# Computed replacements in a helical minibinder against a YlbF family regulator

A histidine on a helix marks the centre of this site: in the starting model, three separate stretches of the binder meet it. The target is a YlbF family regulator from Planctomycetota, and the binder is an 89-residue minibinder built from four helices. Both structures and outcomes here come from a computational model that scores predicted interfaces; nothing is measured.

Target sequence: MDDIVALAERLGKAIAASPQAAKLNAARKALEAEAETAQLLKDYNAQARKIAQLEDQQKPVEVQDKHKLEELHNRLAASQTFKSFTIAQVEYVDLMRKVNQAISRNIGEADRTRQPPAPA

Starting binder sequence: SEEDLEYVERVVLESLYEDPEVVPMLIRPYLGAGVSPERFGRFLEVLLREIEEGALEHWAGDPEKRAFLERLAEEVRQMARVERRISER

The histidine is target H73. Binder L31 and F40 pack against it, as does P37, while the backbone of binder V35 hydrogen-bonds to it. Around this centre the site changes character. Target Y44, I51 and A52 face binder helices 2 and 4. Target F85, T86, Q89, V90 and V93 form a long strip beneath helices 1 and 2. Charge gathers at the edges, where target K83 and R97 meet acids on binder helix 1, and target E55 meets binder R85 on helix 4.

Each mutant below is made from the best design so far and compared with it.

## Mutant 1: E18Y

Binder E18, on helix 1, forms a salt bridge with target R97 and a hydrogen bond with target Q101. The replacement trades this acid for a large, uncharged aromatic residue.

The change is predicted to be tolerated, with no real difference either way, and the best design so far stays as it was. Y18 packs on target M96, R97 and N100 and hydrogen-bonds to N100. The new packing probably makes up for the lost salt bridge.

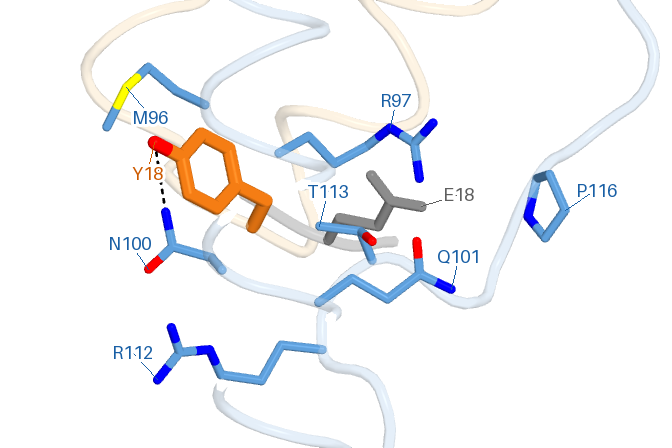
Close-up of E18Y, with the old side chain in gray, the new one in orange and target residues including R97, N100 and Q101 in blue. These views use one predicted model apiece and draw its polar contacts as dashes; the description keeps to bonds found in a majority of the models.

## Mutant 2: L31F and V35A

Two replacements arrive together. Binder L31, on helix 2, packs on target Y44 and H73. Binder V35, in the loop that follows, gives a backbone hydrogen bond to H73.

The pair is predicted to be damaging, by a plain margin, and is not carried forward. A35 keeps the backbone bond, but F31 makes only slight contact with H73. Elsewhere, binder D4 loses its salt bridge with target K83, R28 its hydrogen bond to N45, and P29 its packing on F85. The larger phenylalanine may fit poorly here, though the pairing leaves each replacement's share unknown.

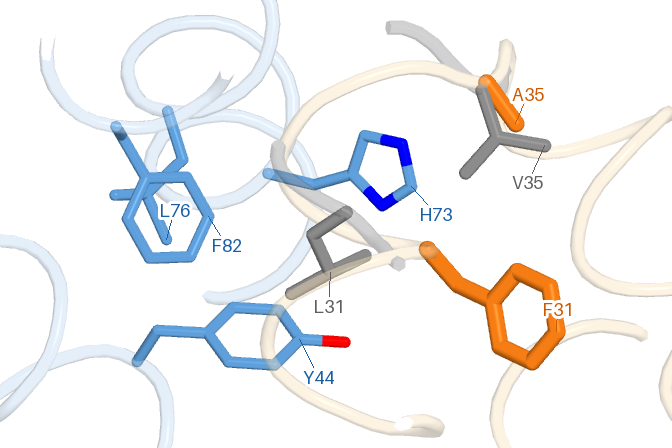
Close-up of L31F and V35A beside target Y44, H73, L76 and F82.

## Mutant 3: F40M

Binder F40 sits on helix 3 and packs on target H73. Methionine is also nonpolar, but it is flexible and has no ring.

This replacement is predicted to be severely damaging, so F40 remains. M40 scarcely reaches H73, and a new salt bridge between binder R81 and target E55 does not rescue the design. The likely loss is that of an aromatic partner for the histidine.

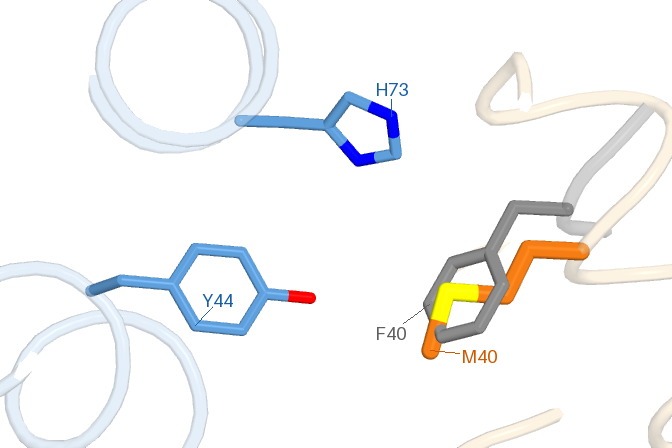
Close-up of F40M beside target Y44 and H73.

## Mutant 4: L26F and G32P

Both replacements fall on helix 2. Binder L26 packs on target Q89 and V93. Binder G32 lies close to several target residues, among them L76, A77 and F82, with only light contact.

Together they are predicted to be heavily damaging, and the best design so far is unchanged. F26 actually adds packing on target V90, and P32 offers a backbone hydrogen bond to H73. However, contacts made by binder D4, M25 and R28 disappear. Proline commonly disturbs a helix, which could account for the scattered losses, but the pair is not separated here.

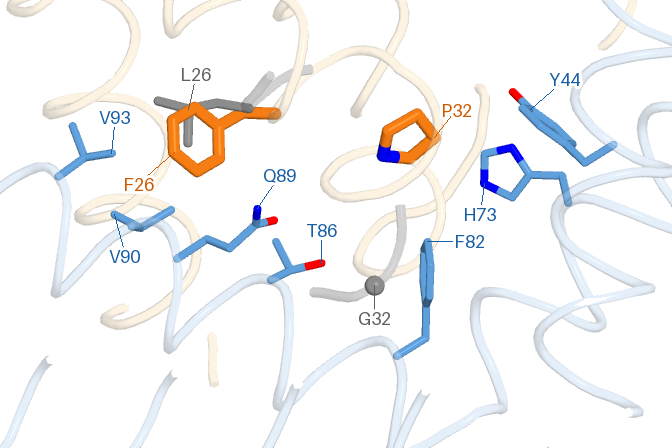
Close-up of L26F and G32P, with target residues including H73, Q89, V90 and V93.

## Mutant 5: V82M

Binder V82, on helix 4, packs on target I51 and A52. Methionine keeps the position nonpolar but makes the side chain longer.

The outcome is predicted to be strongly damaging, and valine stays. M82 has only loose contact with target A48, I51 and L69. Nearby, binder Q78 loses its packing on A52, E83 its hydrogen bond to Y44, and I86 its packing on K66. A compact side chain probably suits this spot better than a long, flexible one.

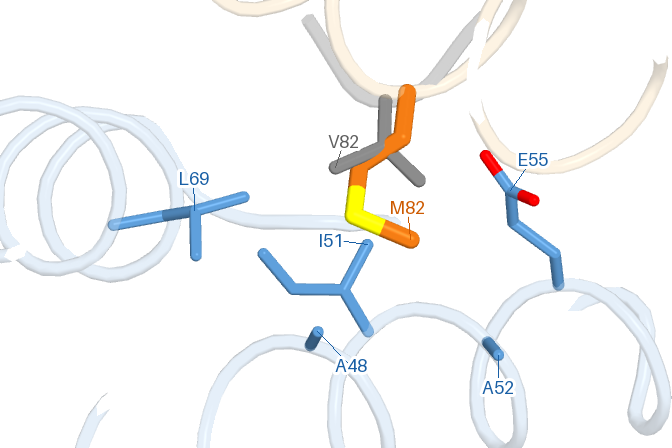
Close-up of V82M beside target A48, I51, A52, E55 and L69.

## Mutant 6: I86W

Binder I86, one helical turn beyond V82, packs on target K66, L69 and E70. Tryptophan puts a much bulkier aromatic group in its place.

This mutant is predicted to be damaging, clearly though not extremely, and is set aside. W86 packs on target V61, E62 and K66, giving up L69 and E70, and binder R28 loses its hydrogen bond to N45. The indole is probably too large to settle where isoleucine does.

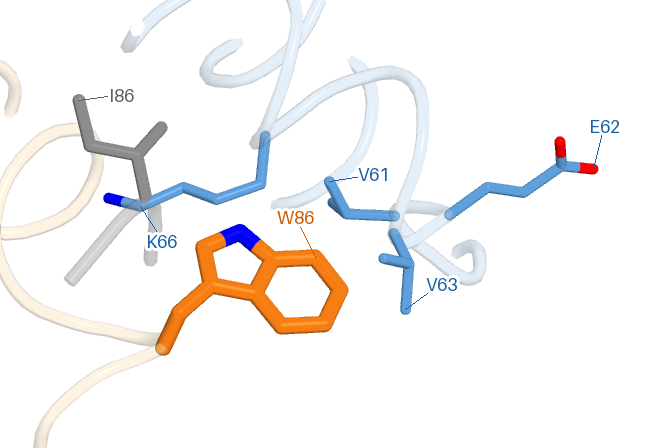
Close-up of I86W, with the old binder laid onto the new pose, beside target V61, E62, V63 and K66.

## Mutant 7: E18G and V82H

This mutant changes two distant positions. Binder E18 holds target R97 by a salt bridge and Q101 by a hydrogen bond, while binder V82 packs on target I51 and A52.

The combination is predicted to be very damaging, and neither replacement is kept. G18 has no lasting contact with the target. H82 packs on I51 and L69 but leaves A52, and the contacts of binder D4 with K83 and I86 with K66 are also lost. Glycine has no side chain with which to replace the charge, while histidine brings polarity to a nonpolar patch; either could contribute.

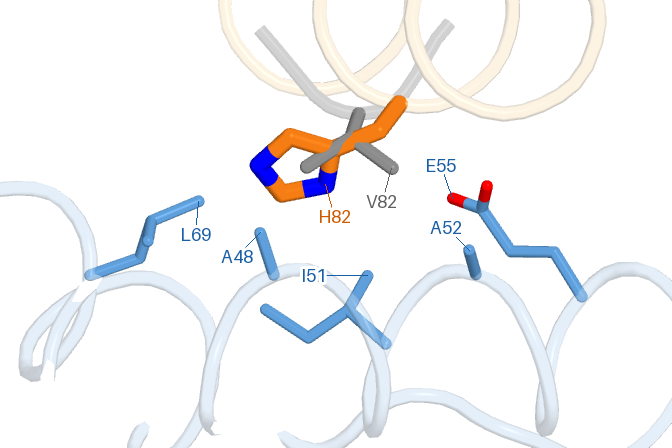
Close-up of V82H beside target A48, I51, A52, E55 and L69.

## Mutant 8: P29N and L31F

Both positions are on helix 2. Binder P29 packs on target F85 and T86 and makes a backbone hydrogen bond to T86. Binder L31 packs on target Y44 and H73.

The pair is predicted to be severely damaging, and the best design so far stands. The model does not place either new side chain with confidence, so no contact-based explanation is safe. Asparagine does give up a nonpolar surface next to F85, which is one possible contributor.

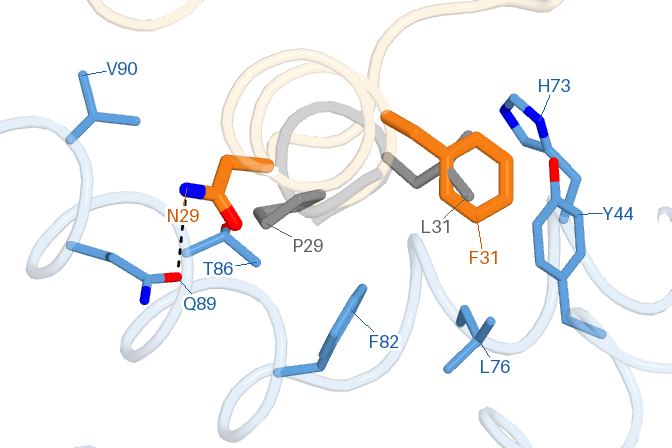
Close-up of P29N and L31F, with target residues including Y44, H73, F82 and T86.

## Mutant 9: L31S

Here binder L31 changes alone. The leucine packs on target Y44 and H73, and serine is both smaller and polar.

The replacement is predicted to be damaging, by a plain margin, and leucine is retained. S31 still packs on Y44, and its backbone hydrogen-bonds to H73, but the side-chain packing on H73 is gone. Binder D4, R28 and P29 each lose a contact too. Serine probably offers too little nonpolar surface for this position.

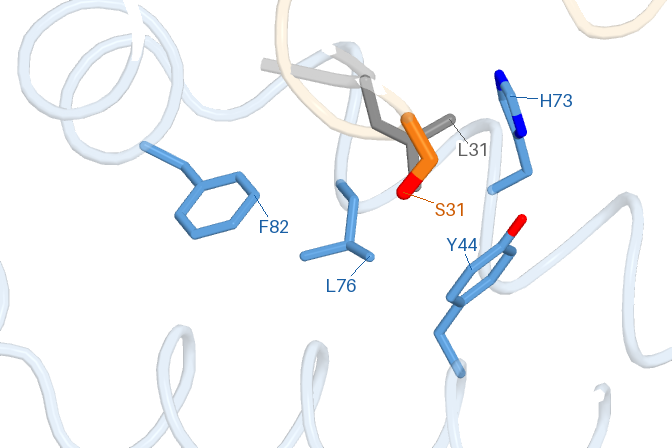
Close-up of L31S beside target Y44, H73, L76 and F82.

## Mutant 10: E14S and Y30W

Binder E14, on helix 1, packs on target R97 and forms a salt bridge with it. Binder Y30, on helix 2, lies at the margin, with slight contact to target T86.

Together the replacements are predicted to be strongly damaging, and they go no further. S14 only grazes R97 and P116, and W30 has no stable contact with the target. Binder D4 loses both its salt bridge with K83 and its packing on I87. Removing the acid that faces R97 is a plausible cause, although Y30W is never tested apart from it.

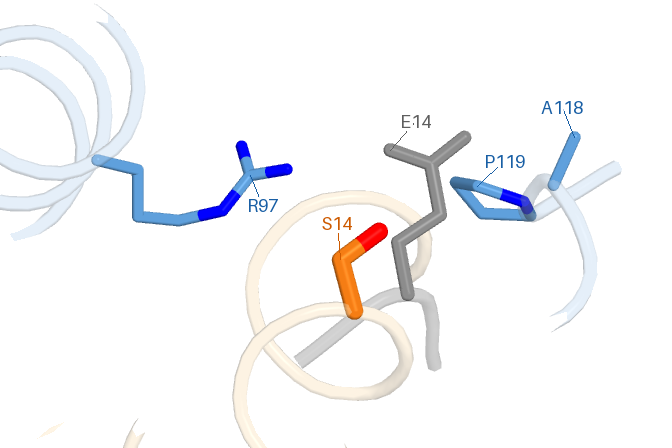
Close-up of E14S beside target R97, A118 and P119.

## Mutant 11: P29F and Q78E

Binder P29 packs on target F85 and T86 and gives a backbone hydrogen bond to T86. On helix 4, binder Q78 packs on target A52 and hydrogen-bonds to D56.

This pair is predicted to be greatly damaging, and both original residues remain. F29 keeps the backbone bond and packs more widely, reaching target F82 and Q89 as well. E78, by contrast, loses its hold on the target. A negative charge near D56 would be expected to repel, so Q78E is the likelier culprit, but the pair does not prove it.

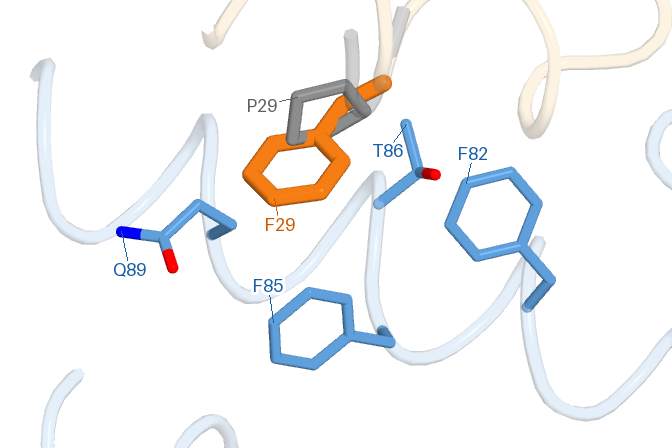
Close-up of P29F beside target F82, F85, T86 and Q89.

## Mutant 12: L31V and M79L

Binder L31 packs on target Y44 and H73. Binder M79, on helix 4, has no steady contact with the target.

The pair is predicted to be advantageous, by a plain margin, and both replacements are carried forward. V31 packs on target H73, L76 and A77, no longer on Y44, and L79 comes lightly against Y44 and A48. Binder R81 gains a salt bridge with target E55, while D4 loses its own with K83. The shorter valine may fit better against L76 and A77, but M79L could share the credit.

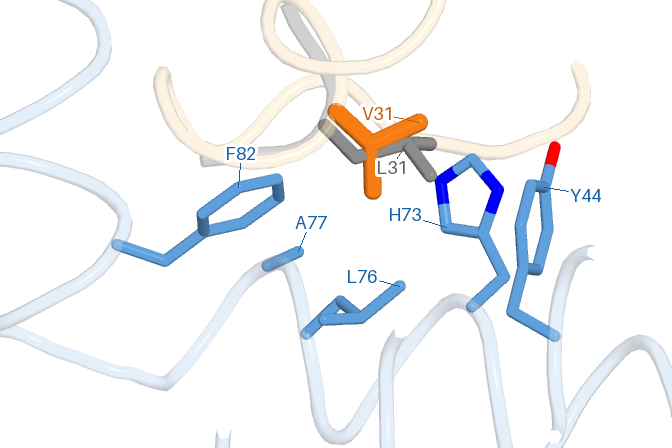
Close-up of L31V beside target Y44, H73, L76, A77 and F82.

## Mutant 13: V31R

The best design so far now has V31, packed on target H73, L76 and A77. Arginine replaces this small nonpolar side chain with a long, charged one.

The mutant is predicted to be severely damaging, so V31 stays. R31 packs on Y44 and H73 but abandons L76 and A77. Binder R28 and Q78 lose their hydrogen bonds to N45 and D56, and a new salt bridge from binder E50 to target R114 does not compensate. Burying a charge against nonpolar residues is the probable cost.

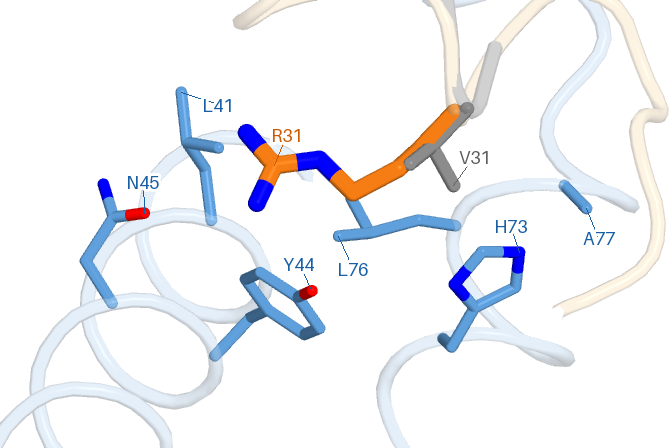
Close-up of V31R, with target residues including Y44, H73, L76 and A77.

## Mutant 14: V35L

Binder V35 lies in the loop after helix 2, and its backbone hydrogen-bonds to target H73. Leucine extends the side chain and leaves the backbone chemistry alone.

The replacement is predicted to be damaging, clearly but not drastically, and valine is kept. The hydrogen bond to H73 survives, and the only contact lost is the packing of binder V31 on L76. That is a thin explanation; the contacts do not fully account for the result.

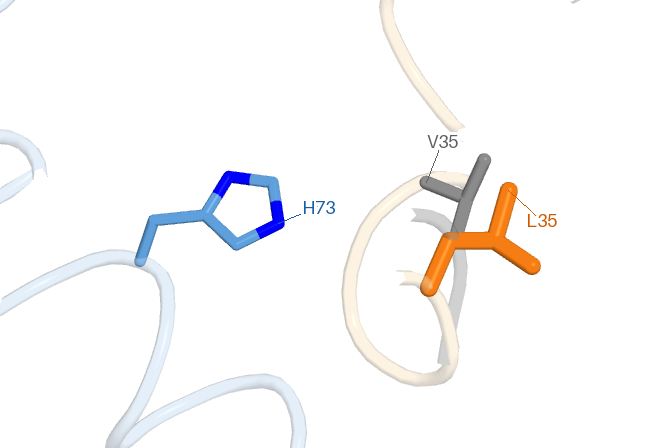
Close-up of V35L beside target H73.

## Mutant 15: L26I and I86N

Binder L26, on helix 2, packs on target Q89, V90 and V93 in the best design so far. Binder I86, on helix 4, packs on target K66, L69 and E70.

The two replacements together are predicted to be damaging, by a plain margin, and are not adopted. I26 keeps V90 and V93 but loses Q89, while N86 retains only a faint contact with K66. Polar asparagine is a poor substitute for isoleucine's nonpolar surface and probably accounts for part of the loss.

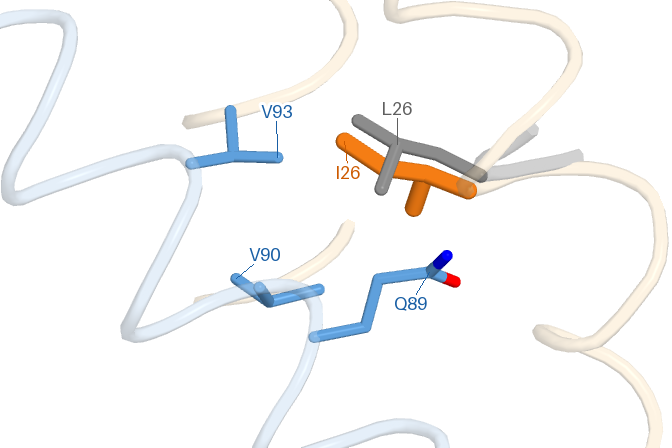
Close-up of L26I beside target Q89, V90 and V93.

## Mutant 16: E83Y

Binder E83, on helix 4, hydrogen-bonds to target Y44 and H73. Tyrosine removes the negative charge and adds an aromatic ring while keeping a polar group.

This single replacement is predicted to be advantageous, again by a plain margin, and is carried forward. Y83 retains both hydrogen bonds and also packs on Y44 and H73. Binder R85 gains packing on V61 and K66, although P29 and V82 give up some of theirs. Aromatic packing added to the existing polar contacts is the likely benefit.

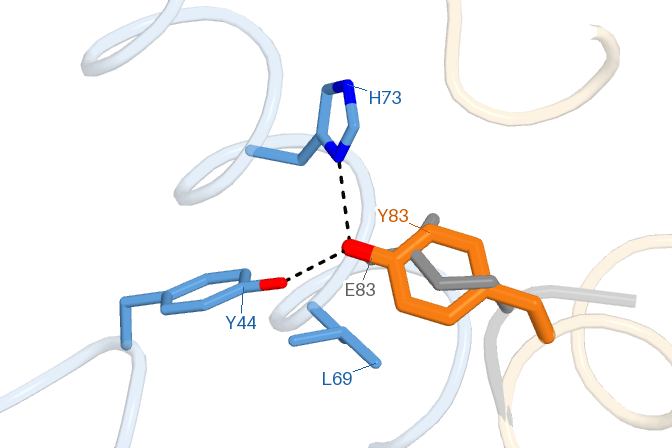
Close-up of E83Y beside target Y44, L69 and H73.

## The best design

The overall best is the design carrying L31V, M79L and E83Y. It is predicted to be far better than the starting binder, with a confidently modelled interface.

Final binder sequence: SEEDLEYVERVVLESLYEDPEVVPMLIRPYVGAGVSPERFGRFLEVLLREIEEGALEHWAGDPEKRAFLERLAEEVRQLARVYRRISER

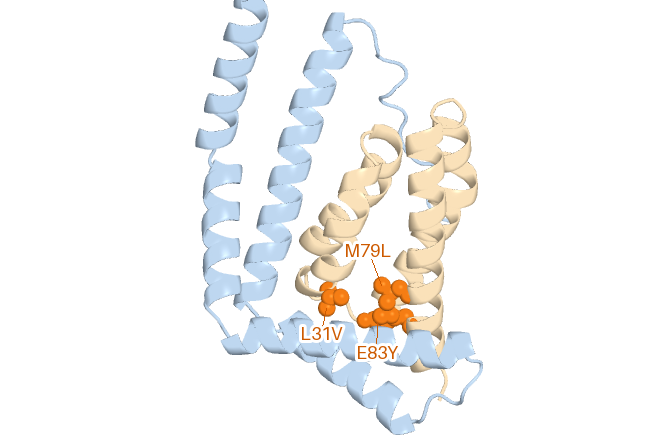
The whole final complex, with the target in pale blue, the binder in pale orange and the side chains that differ from the start shown as orange spheres.

## What this target wants from a binder

The predictions favor a binder that surrounds target H73. At position 40 they favor phenylalanine over methionine. At position 83 they favor tyrosine, which both hydrogen-bonds and packs against Y44 and H73. Position 31 favors a small nonpolar side chain: serine and arginine fare worse, and phenylalanine appears only in damaging pairs. Valine's advantage there is shared with M79L. At position 35, valine is favored over leucine, even though the backbone bond to H73 survives the change.

Along helix 4, position 82 wants compact, nonpolar valine against I51 and A52, and position 86 favors isoleucine over bulky tryptophan. Polar replacements at both sites appear only in damaging pairs. Q78 is best left neutral near D56, though that too rests on a pair.

On helix 1, an acid at position 14 suits target R97, with the doubt that its loss was tested only alongside another change. Position 18 is more forgiving: glutamate and tyrosine perform about equally, while glycine appears only in a damaging pair. On helix 2, L26 and P29 serve well against the F85 to V93 strip, but their replacements were never tested alone.

What to avoid is charge against L76 and A77, excess bulk at position 86, and flexible methionine where phenylalanine or valine already packs. A new contact elsewhere is no guarantee of a better design: several damaging mutants gain one.